Interviewer: The starting design is a nanobody against Jac1, a mitochondrial J-type co-chaperone from Schizosaccharomyces pombe.

The target sequence is: FHSSSCQSEAKNFYKQFEGDISDPPPKGPFDIDLGALKSSYLRKMKTLHPDVAQGKDAALAQRDSAELSKAYNTLKAPLTRAEYILQLQGINPVSEDISNSDPEFLMEIMDVHENISASRDSPEKLLQLSQENQGRKVQEINEIRKAMESSNWDSALLYVNRLRYWNTIDKILHDL

The nanobody sequence is: EVQLVESGGGLVQPGGSLTLSCAASGSIFSINALAWYRQAPGKKRELVAGITSGGSTVYMDSVKGRFTISRDNAKNSVYLQMNSLRAEDTAVYYCAKVGFYLRGPFDYWGQGTLVTVSS

Structure prediction before any mutation:
Amino acid sequence: FHSSSCQSEAKNFYKQFEGDISDPPPKGPFDIDLGALKSSYLRKMKTLHPDVAQGKDAALAQRDSAELSKAYNTLKAPLTRAEYILQLQGINPVSEDISNSDPEFLMEIMDVHENISASRDSPEKLLQLSQENQGRKVQEINEIRKAMESSNWDSALLYVNRLRYWNTIDKILHDL
Amino acid sequence: EVQLVESGGGLVQPGGSLTLSCAASGSIFSINALAWYRQAPGKKRELVAGITSGGSTVYMDSVKGRFTISRDNAKNSVYLQMNSLRAEDTAVYYCAKVGFYLRGPFDYWGQGTLVTVSS
């Protein structure tokens, strides 16, 4: 047995920014100071610039900068941050079972699709639907924060799946 | 303003019927799924029936075939026709926007309307 769980054992993205951001839940908060994260990212990227390296050192700098960029992009967005935290807890963040067991969520989904379909030719209504979808995302993020800071991993997974769905709705509305 | 006003509850014998009404503000009504919830003494509030802004409906299993939810866009109103009532239907019934209002305590919940099914 090797490395099928390698991502959770190999490199912790939070350690790439150690000293500049807090530890992940359960030790620290779910929220990250995005200004501190960005400043740390930009400062560390300057030291990894391949132009100042030679041969093998340039190749290592390129690999290390790609890894730092992956860590930054993962942690800066609430959905990918939450998915990563679940992975640190040994939980597969992708699950299809949860949406089928919640009739209220299914009704919200049905209503959103009906409204999108009815509003395809109305920029004003599409804007309103987008604004309401941002409200749904904020609510799911609030529930993720609560669940992770109380170590309720089953609840965290539930709300991560809901947030992923609302991010998909954002893409649908953007592409109209 | 966000206003949902329930009415139509009362005392009824088993097998009887009641119609509940929910008057909603136009901004809540026009683009939101609305639902009837109920809470019996000592139990958690539960979804009874819901209706989307486009008219699609959902029912909990125990009320299918007995309850009918409908909406009247001209009156900004949602109705719950309850037939073949049983003792287990006794509860305070609430009308609410589906989603954001369900995750808090009584935030955005009205007083509800009491339905008592008793012999």
């Amino acid at each position: 047995f090797h490395s099928s769980s390698c991502q959770s054992e190999a490199k912790n993205f939070y350690k790439q920014f150690e000293g500049d951001i807090s530890d992940p839940p359960p030790k620290g908060p779910f929220d990250i100071d995005l200004g501190a994260l960005k400043s740390s990212y930009l400062r560390k990227m300057k030291t990894l610039h391949p132009d100042v390296a030679q041969g093998k050192d340039a190749a290592l700098a390129q690999r290390d900068s790609a890894e730092l960029s992956k860590a930054y992009n993962t942690l800066k967005a609430p959905l990918t941050r939450a998915e990563y935290i679940l992975q640190l807890q040994g939980i597969n963040p992708v699950s299809e079972d949860i949406s089928n067991s919640d009739p209220e969520f299914l009704m919200e989904i049905m209503d959103v699709h009906e409204n999108i379909s009815a509003s395809r030719d109305s920029p004003e209504k599409l804007l309103q639907l987008s604004q309401e979808n941002q409200g749904r995302k904020v609510q799911e993020i609030n529930e993720i924060r609560k669940a992770m800071e109380s170590s309720n991993w089953d609840s965290a997974l539930l709300y991560v799946n809901r947030l992923r769905y609302w991010n998909t709705i954002d893409k649908i509305l953007h592409d109209l | 303003e966000v206003q949902l006003v329930e009415s139509g509850g009362g005392l009824v014998q088993p097998g009887g019927s009641l119609t509940l009404s929910c008057a909603a503000s136009g901004s809540i009504f026009s683009i939101n799924a609305l639902a009837w919830y109920r809470q019996a003494p000592g139990k958690k509030r539960e979804l009874v029936a819901g209706i989307t802004s486009g008219g699609s409906t959902v029912y909990m299993d125990s009320v299918k075939g007995r309850f009918t939810i409908s909406r009247d866009n001209a009156k900004n109103s949602v109705y719950l026709q309850m037939n073949s009532l049983r003792a287990e239907d006794t509860a305070v019934y609430y009308c609410a926007k589906v989603g954001f209002y369900l995750r808090g305590p009584f935030d955005y919940w009205g007083q509800g309307t009491l339905v008592t099914v008793s012999s």

How does it sit?

Designer: Every structure and binding outcome here is predicted, not measured. Numbering runs sequentially along each chain, without an antibody scheme. The binder lies against an acidic, helical surface. Its CDR1 backbone hydrogen-bonds to target D111 and N115, while CDR2 bonds to D111, E114 and N115 and covers M107 and M110. Framework Y37 and L47 meet target E104, and CDR3 reaches E104, M107 and E108.

Interviewer: In CDR1, A33 rests against target D111 and bonds to it through the backbone; Y101, in CDR3, has no steady contact. Is A33W with Y101T deleterious?

Designer: Yes, severely so in the prediction. No reliable binding arrangement emerges, so neither replacement can be singled out.

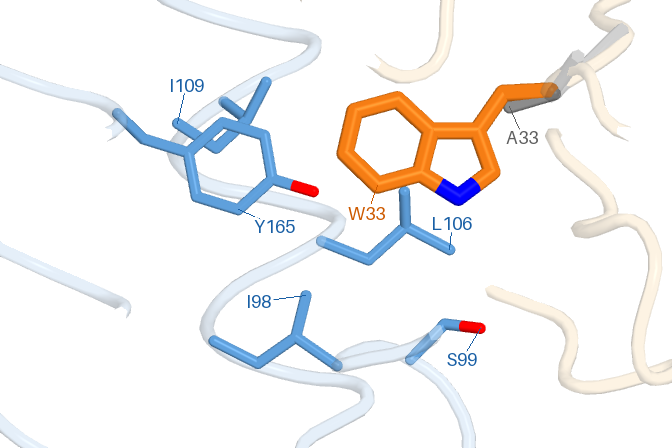
A33W near target I98, L106 and Y165, with the old side chain gray, the new one orange and target residues blue. In every panel, a dashed line is a polar contact in that particular model; only those that persist from model to model count as bonds in the text.

Interviewer: With A33H alone at that D111 contact, does the design bind more tightly than the start?

Designer: No, predicted binding is weaker. Histidine touches target M107 and hydrogen-bonds to D111, but the binder shifts, and its I31 loses target N115 and Q128. Accommodating the ring may cost more than it gains.

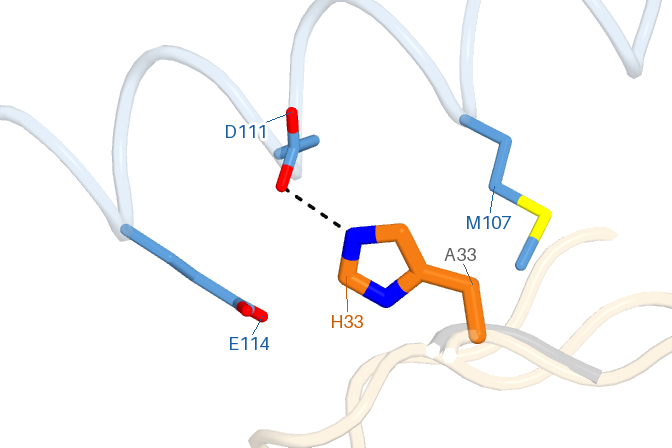
A33H with target M107, D111 and E114.

Interviewer: L102, in CDR3, leans on target E104. Is L102K likely to gain or lose affinity?

Designer: Likely to gain slightly, making this the running best. The lysine has no lasting partner, so contacts don't explain it, though positive charge may suit the acidic surroundings.

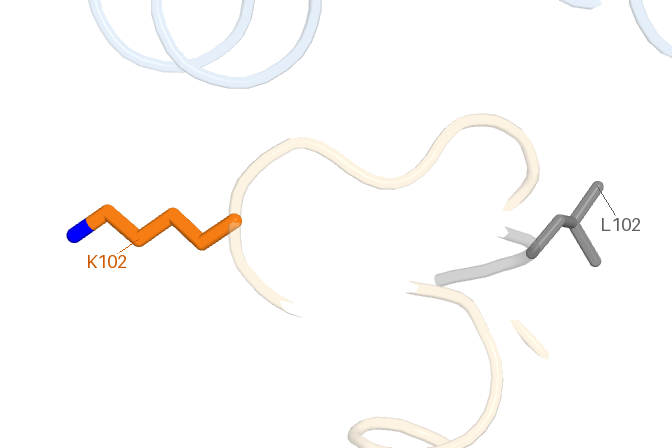
L102K, with no target residue close enough to show.

Interviewer: Binder N32 grazes target D111 and E132, beside A33 on D111. Suppose N32R and A33Y were present. Would this be a poorer binder?

Designer: Yes, it is predicted to be poorer. Its placement is too uncertain to reveal contacts or a cause.

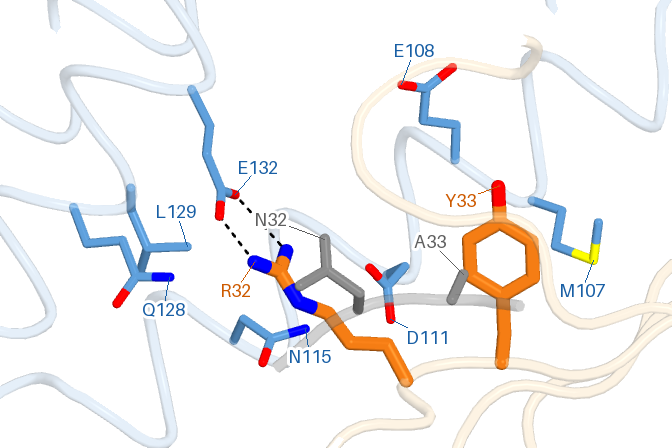
N32R and A33Y with target M107, D111, N115 and E132.

Interviewer: I31, in CDR1, touches target Q128, and its backbone bonds to N115. Does I31S improve binding, or is it a liability?

Designer: It improves predicted binding and joins L102K in the running best. Serine keeps the backbone bond and gives up Q128. A small polar side chain probably suits this polar patch better than a greasy one.

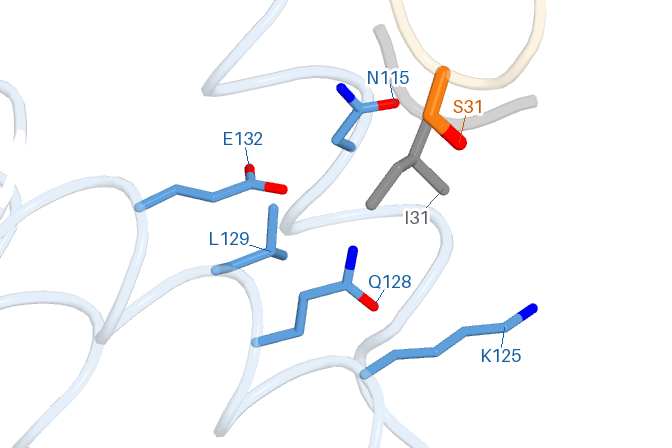
I31S with target N115, Q128 and E132.

Interviewer: Binder I28 and Y101 lack steady contacts, while A33 holds target D111. Is combining I28T, A33Y and Y101S deleterious?

Designer: Yes, the predicted loss is large, and no dependable arrangement appears. Both designs containing Y33 falter, which casts suspicion on it, but neither isolates it.

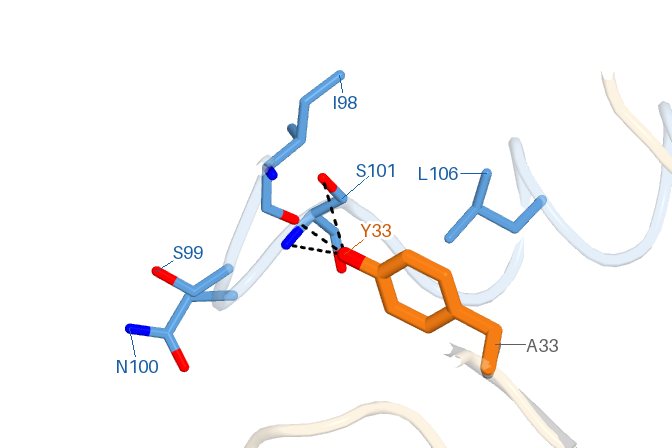
A33Y with target I98, S99, N100 and L106.

Interviewer: In CDR3, F100 rests on target Q139, and R103 forms a salt bridge with target E108 while near the like-charged R162. Does F100W with R103Y bind more tightly than the running best?

Designer: No, modelled binding is weaker. W100 finds no steady partner, Y103 lies against target R136 and Q139, and binder K102 pairs with target E140. Losing the E108 bridge and the bond from binder S31 to target N115 may outweigh those gains.

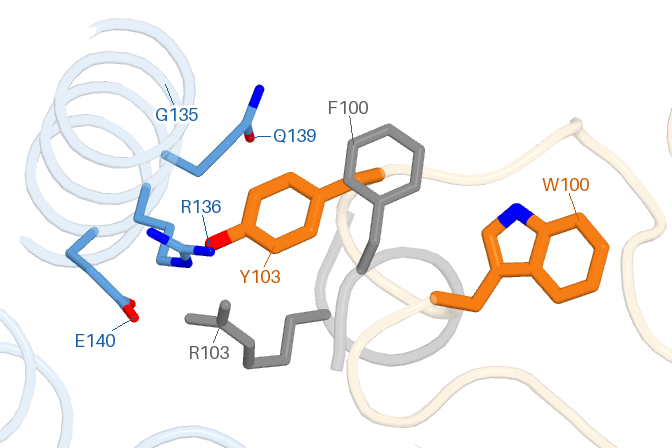
F100W and R103Y with target R136, Q139 and E140.

Interviewer: In CDR1, S27 has no steady contact and N32 just brushes target D111. Would S27F with N32R gain or lose affinity?

Designer: It is expected to lose affinity. Neither new side chain adds a contact, while binder V58 and V98 lose their packing against target M107 and E104, respectively. That loosening may account for it.

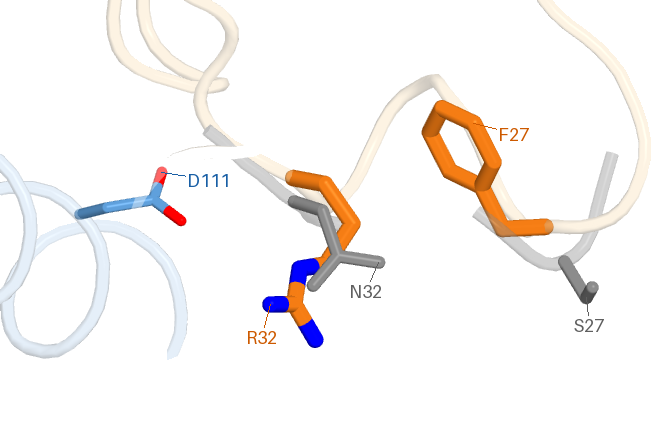
S27F and N32R with target D111.

Interviewer: Suppose Y101G removed that unengaged CDR3 ring. Would the binder become poorer?

Designer: No, it is predicted to be about as good, and the running best stands. Glycine is equally unengaged, though binder T52 gains contact with target M107 and E114. The ring seems dispensable here.

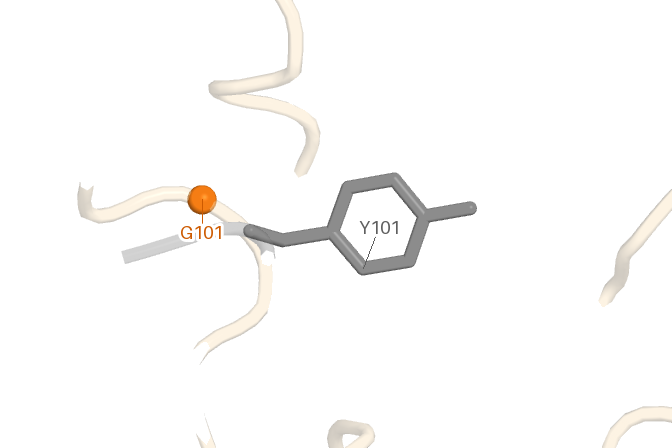
Y101G, with no target residue near enough to draw.

Interviewer: In CDR3, V98 touches target E104 and M107, while Y101 and P105 have no regular partners. Do V98R, Y101G and P105Y together improve binding, or are they a liability?

Designer: Neither; the computed effect is neutral, so they aren't kept. R98 forms a salt bridge with target E108 but approaches the positive R136. Y105 lies against target E104, M107 and E108, bonding to the E108 backbone. However, the binder shifts and loses CDR1 backbone bonds to target D111 and N115, plausibly cancelling the gains.

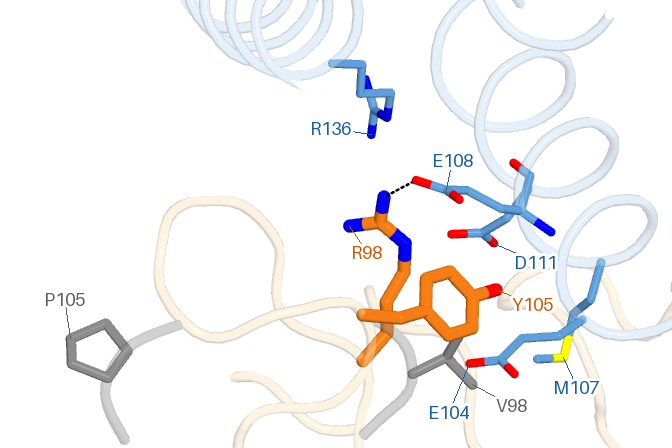
V98R and P105Y with target E104, M107, E108 and R136.

Interviewer: Binder A33 sits on target D111, V98 on E104 and M107, and F100 on Q139. Is combining A33W, V98R and F100W deleterious?

Designer: No, it is predicted to be advantageous and becomes the running best. The binder shifts, with W33 spanning target E104, M107 and D111, R98 forming a salt bridge to E104, and W100 covering E132, G135, R136 and Q139. Binder N32 now supplies a backbone bond to D111. Each replacement has appeared in a design that brought no gain, so the broad rings and charge pair may depend on one another, though none is isolated.

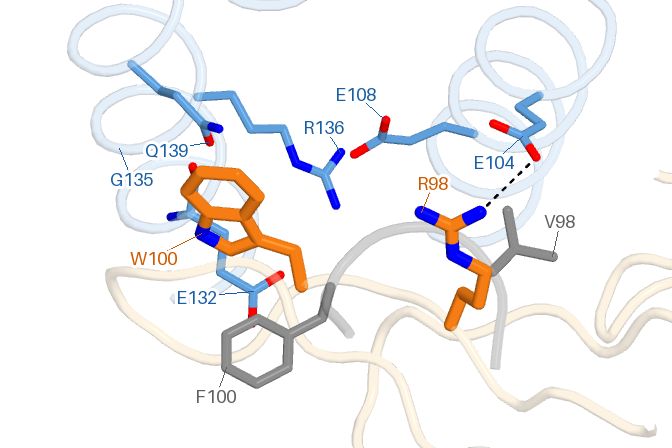
V98R and F100W with target E104, E132, R136 and Q139.

Interviewer: Binder S31 now hydrogen-bonds to target N115 and E132, alongside that N32 bond to D111. Does S31R with N32Y bind more tightly?

Designer: No, predicted binding is far weaker, with no trustworthy placement. Larger side chains may disrupt this closely bonded stretch of CDR1, though either replacement could be responsible.

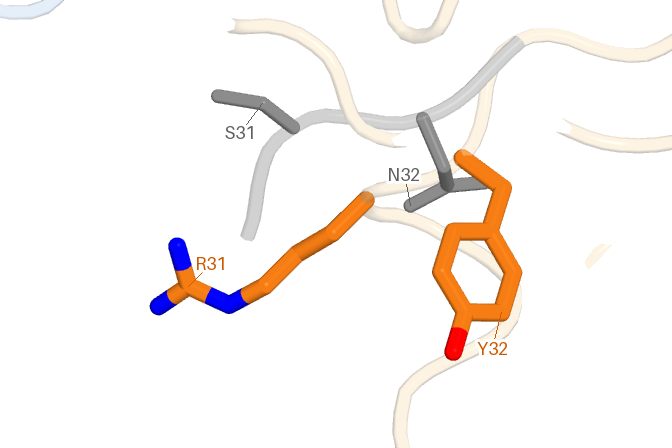
S31R and N32Y, with no target residue within drawing range.

Interviewer: In the running best, neither R103 nor Y108 of CDR3 steadily touches the target. Is R103Y with Y108V likely to gain or lose affinity?

Designer: Likely neither; predicted affinity holds, and the pair isn't kept. Both positions remain unengaged, and contacts gained and lost elsewhere seem to balance.

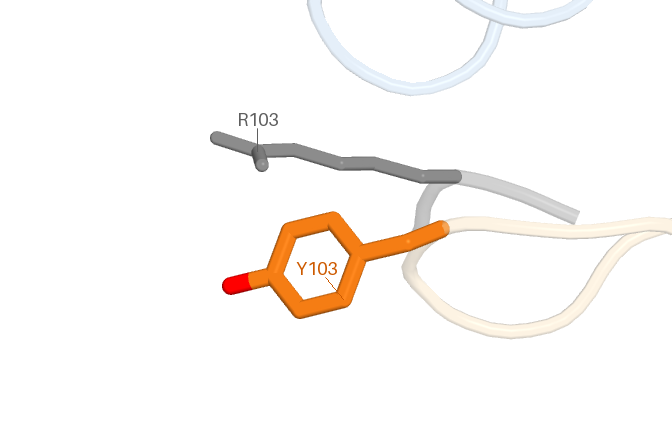
R103Y, with no target residue close enough to appear.

Interviewer: Binder P105 now rests on target Q139, and R103 remains free. Suppose R103Y and P105Y were present. Would this be a poorer binder?

Designer: Yes, a poorer one by prediction. Y103 stays free, and Y105 meets target E108 instead of Q139. Binder S31 loses its bond to target N115, and binder S56 leaves target M110. Since R103Y is tolerated alongside Y108V, P105Y is the likelier cause.

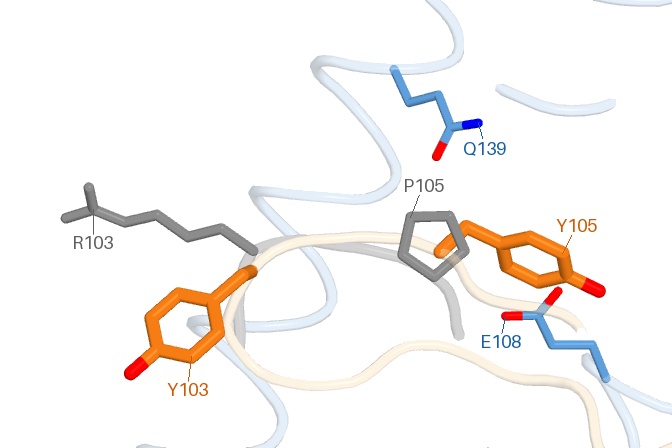
R103Y and P105Y with target E108 and Q139.

Interviewer: Which design is best overall?

Designer: The one carrying I31S, A33W, V98R, F100W and L102K. It is predicted to bind far better than the start, with moderate confidence in its interface.

Its sequence is: EVQLVESGGGLVQPGGSLTLSCAASGSIFSSNWLAWYRQAPGKKRELVAGITSGGSTVYMDSVKGRFTISRDNAKNSVYLQMNSLRAEDTAVYYCAKRGWYKRGPFDYWGQGTLVTVSS

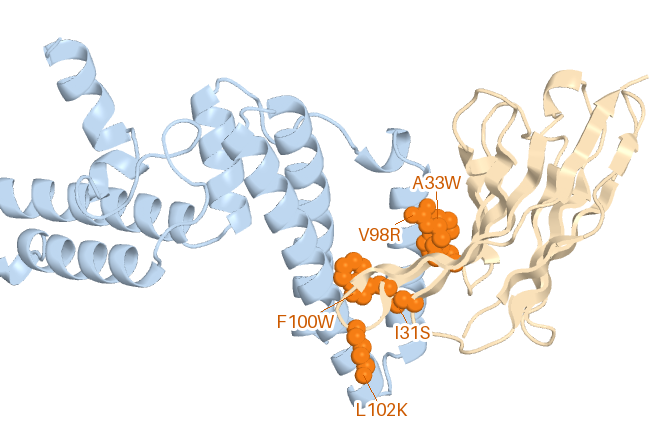
The final complex, with the target pale blue, the binder pale orange and the changed side chains as orange spheres.

Interviewer: What does this target want from a binder?

Designer: The predictions favor small polar residues where CDR1 and CDR2 make hydrogen bonds: S30 and S31 toward target Q128, N115 and E132, and T52, S53 and S56 toward target D111 and E114. Binder Y37 holds target E104, while the nonpolar V58 covers target L106 and M107. They also favor W33, R98 and W100 as a set, placing broad rings over target M107 and the E132 to Q139 stretch, with a positive charge at E104. Lysine at binder position 102 helps slightly.

They argue against histidine alone at binder position 33, and against the combinations that put tyrosine there or enlarge positions 31 and 32. Once binder P105 rests on target Q139, it is probably best left as proline.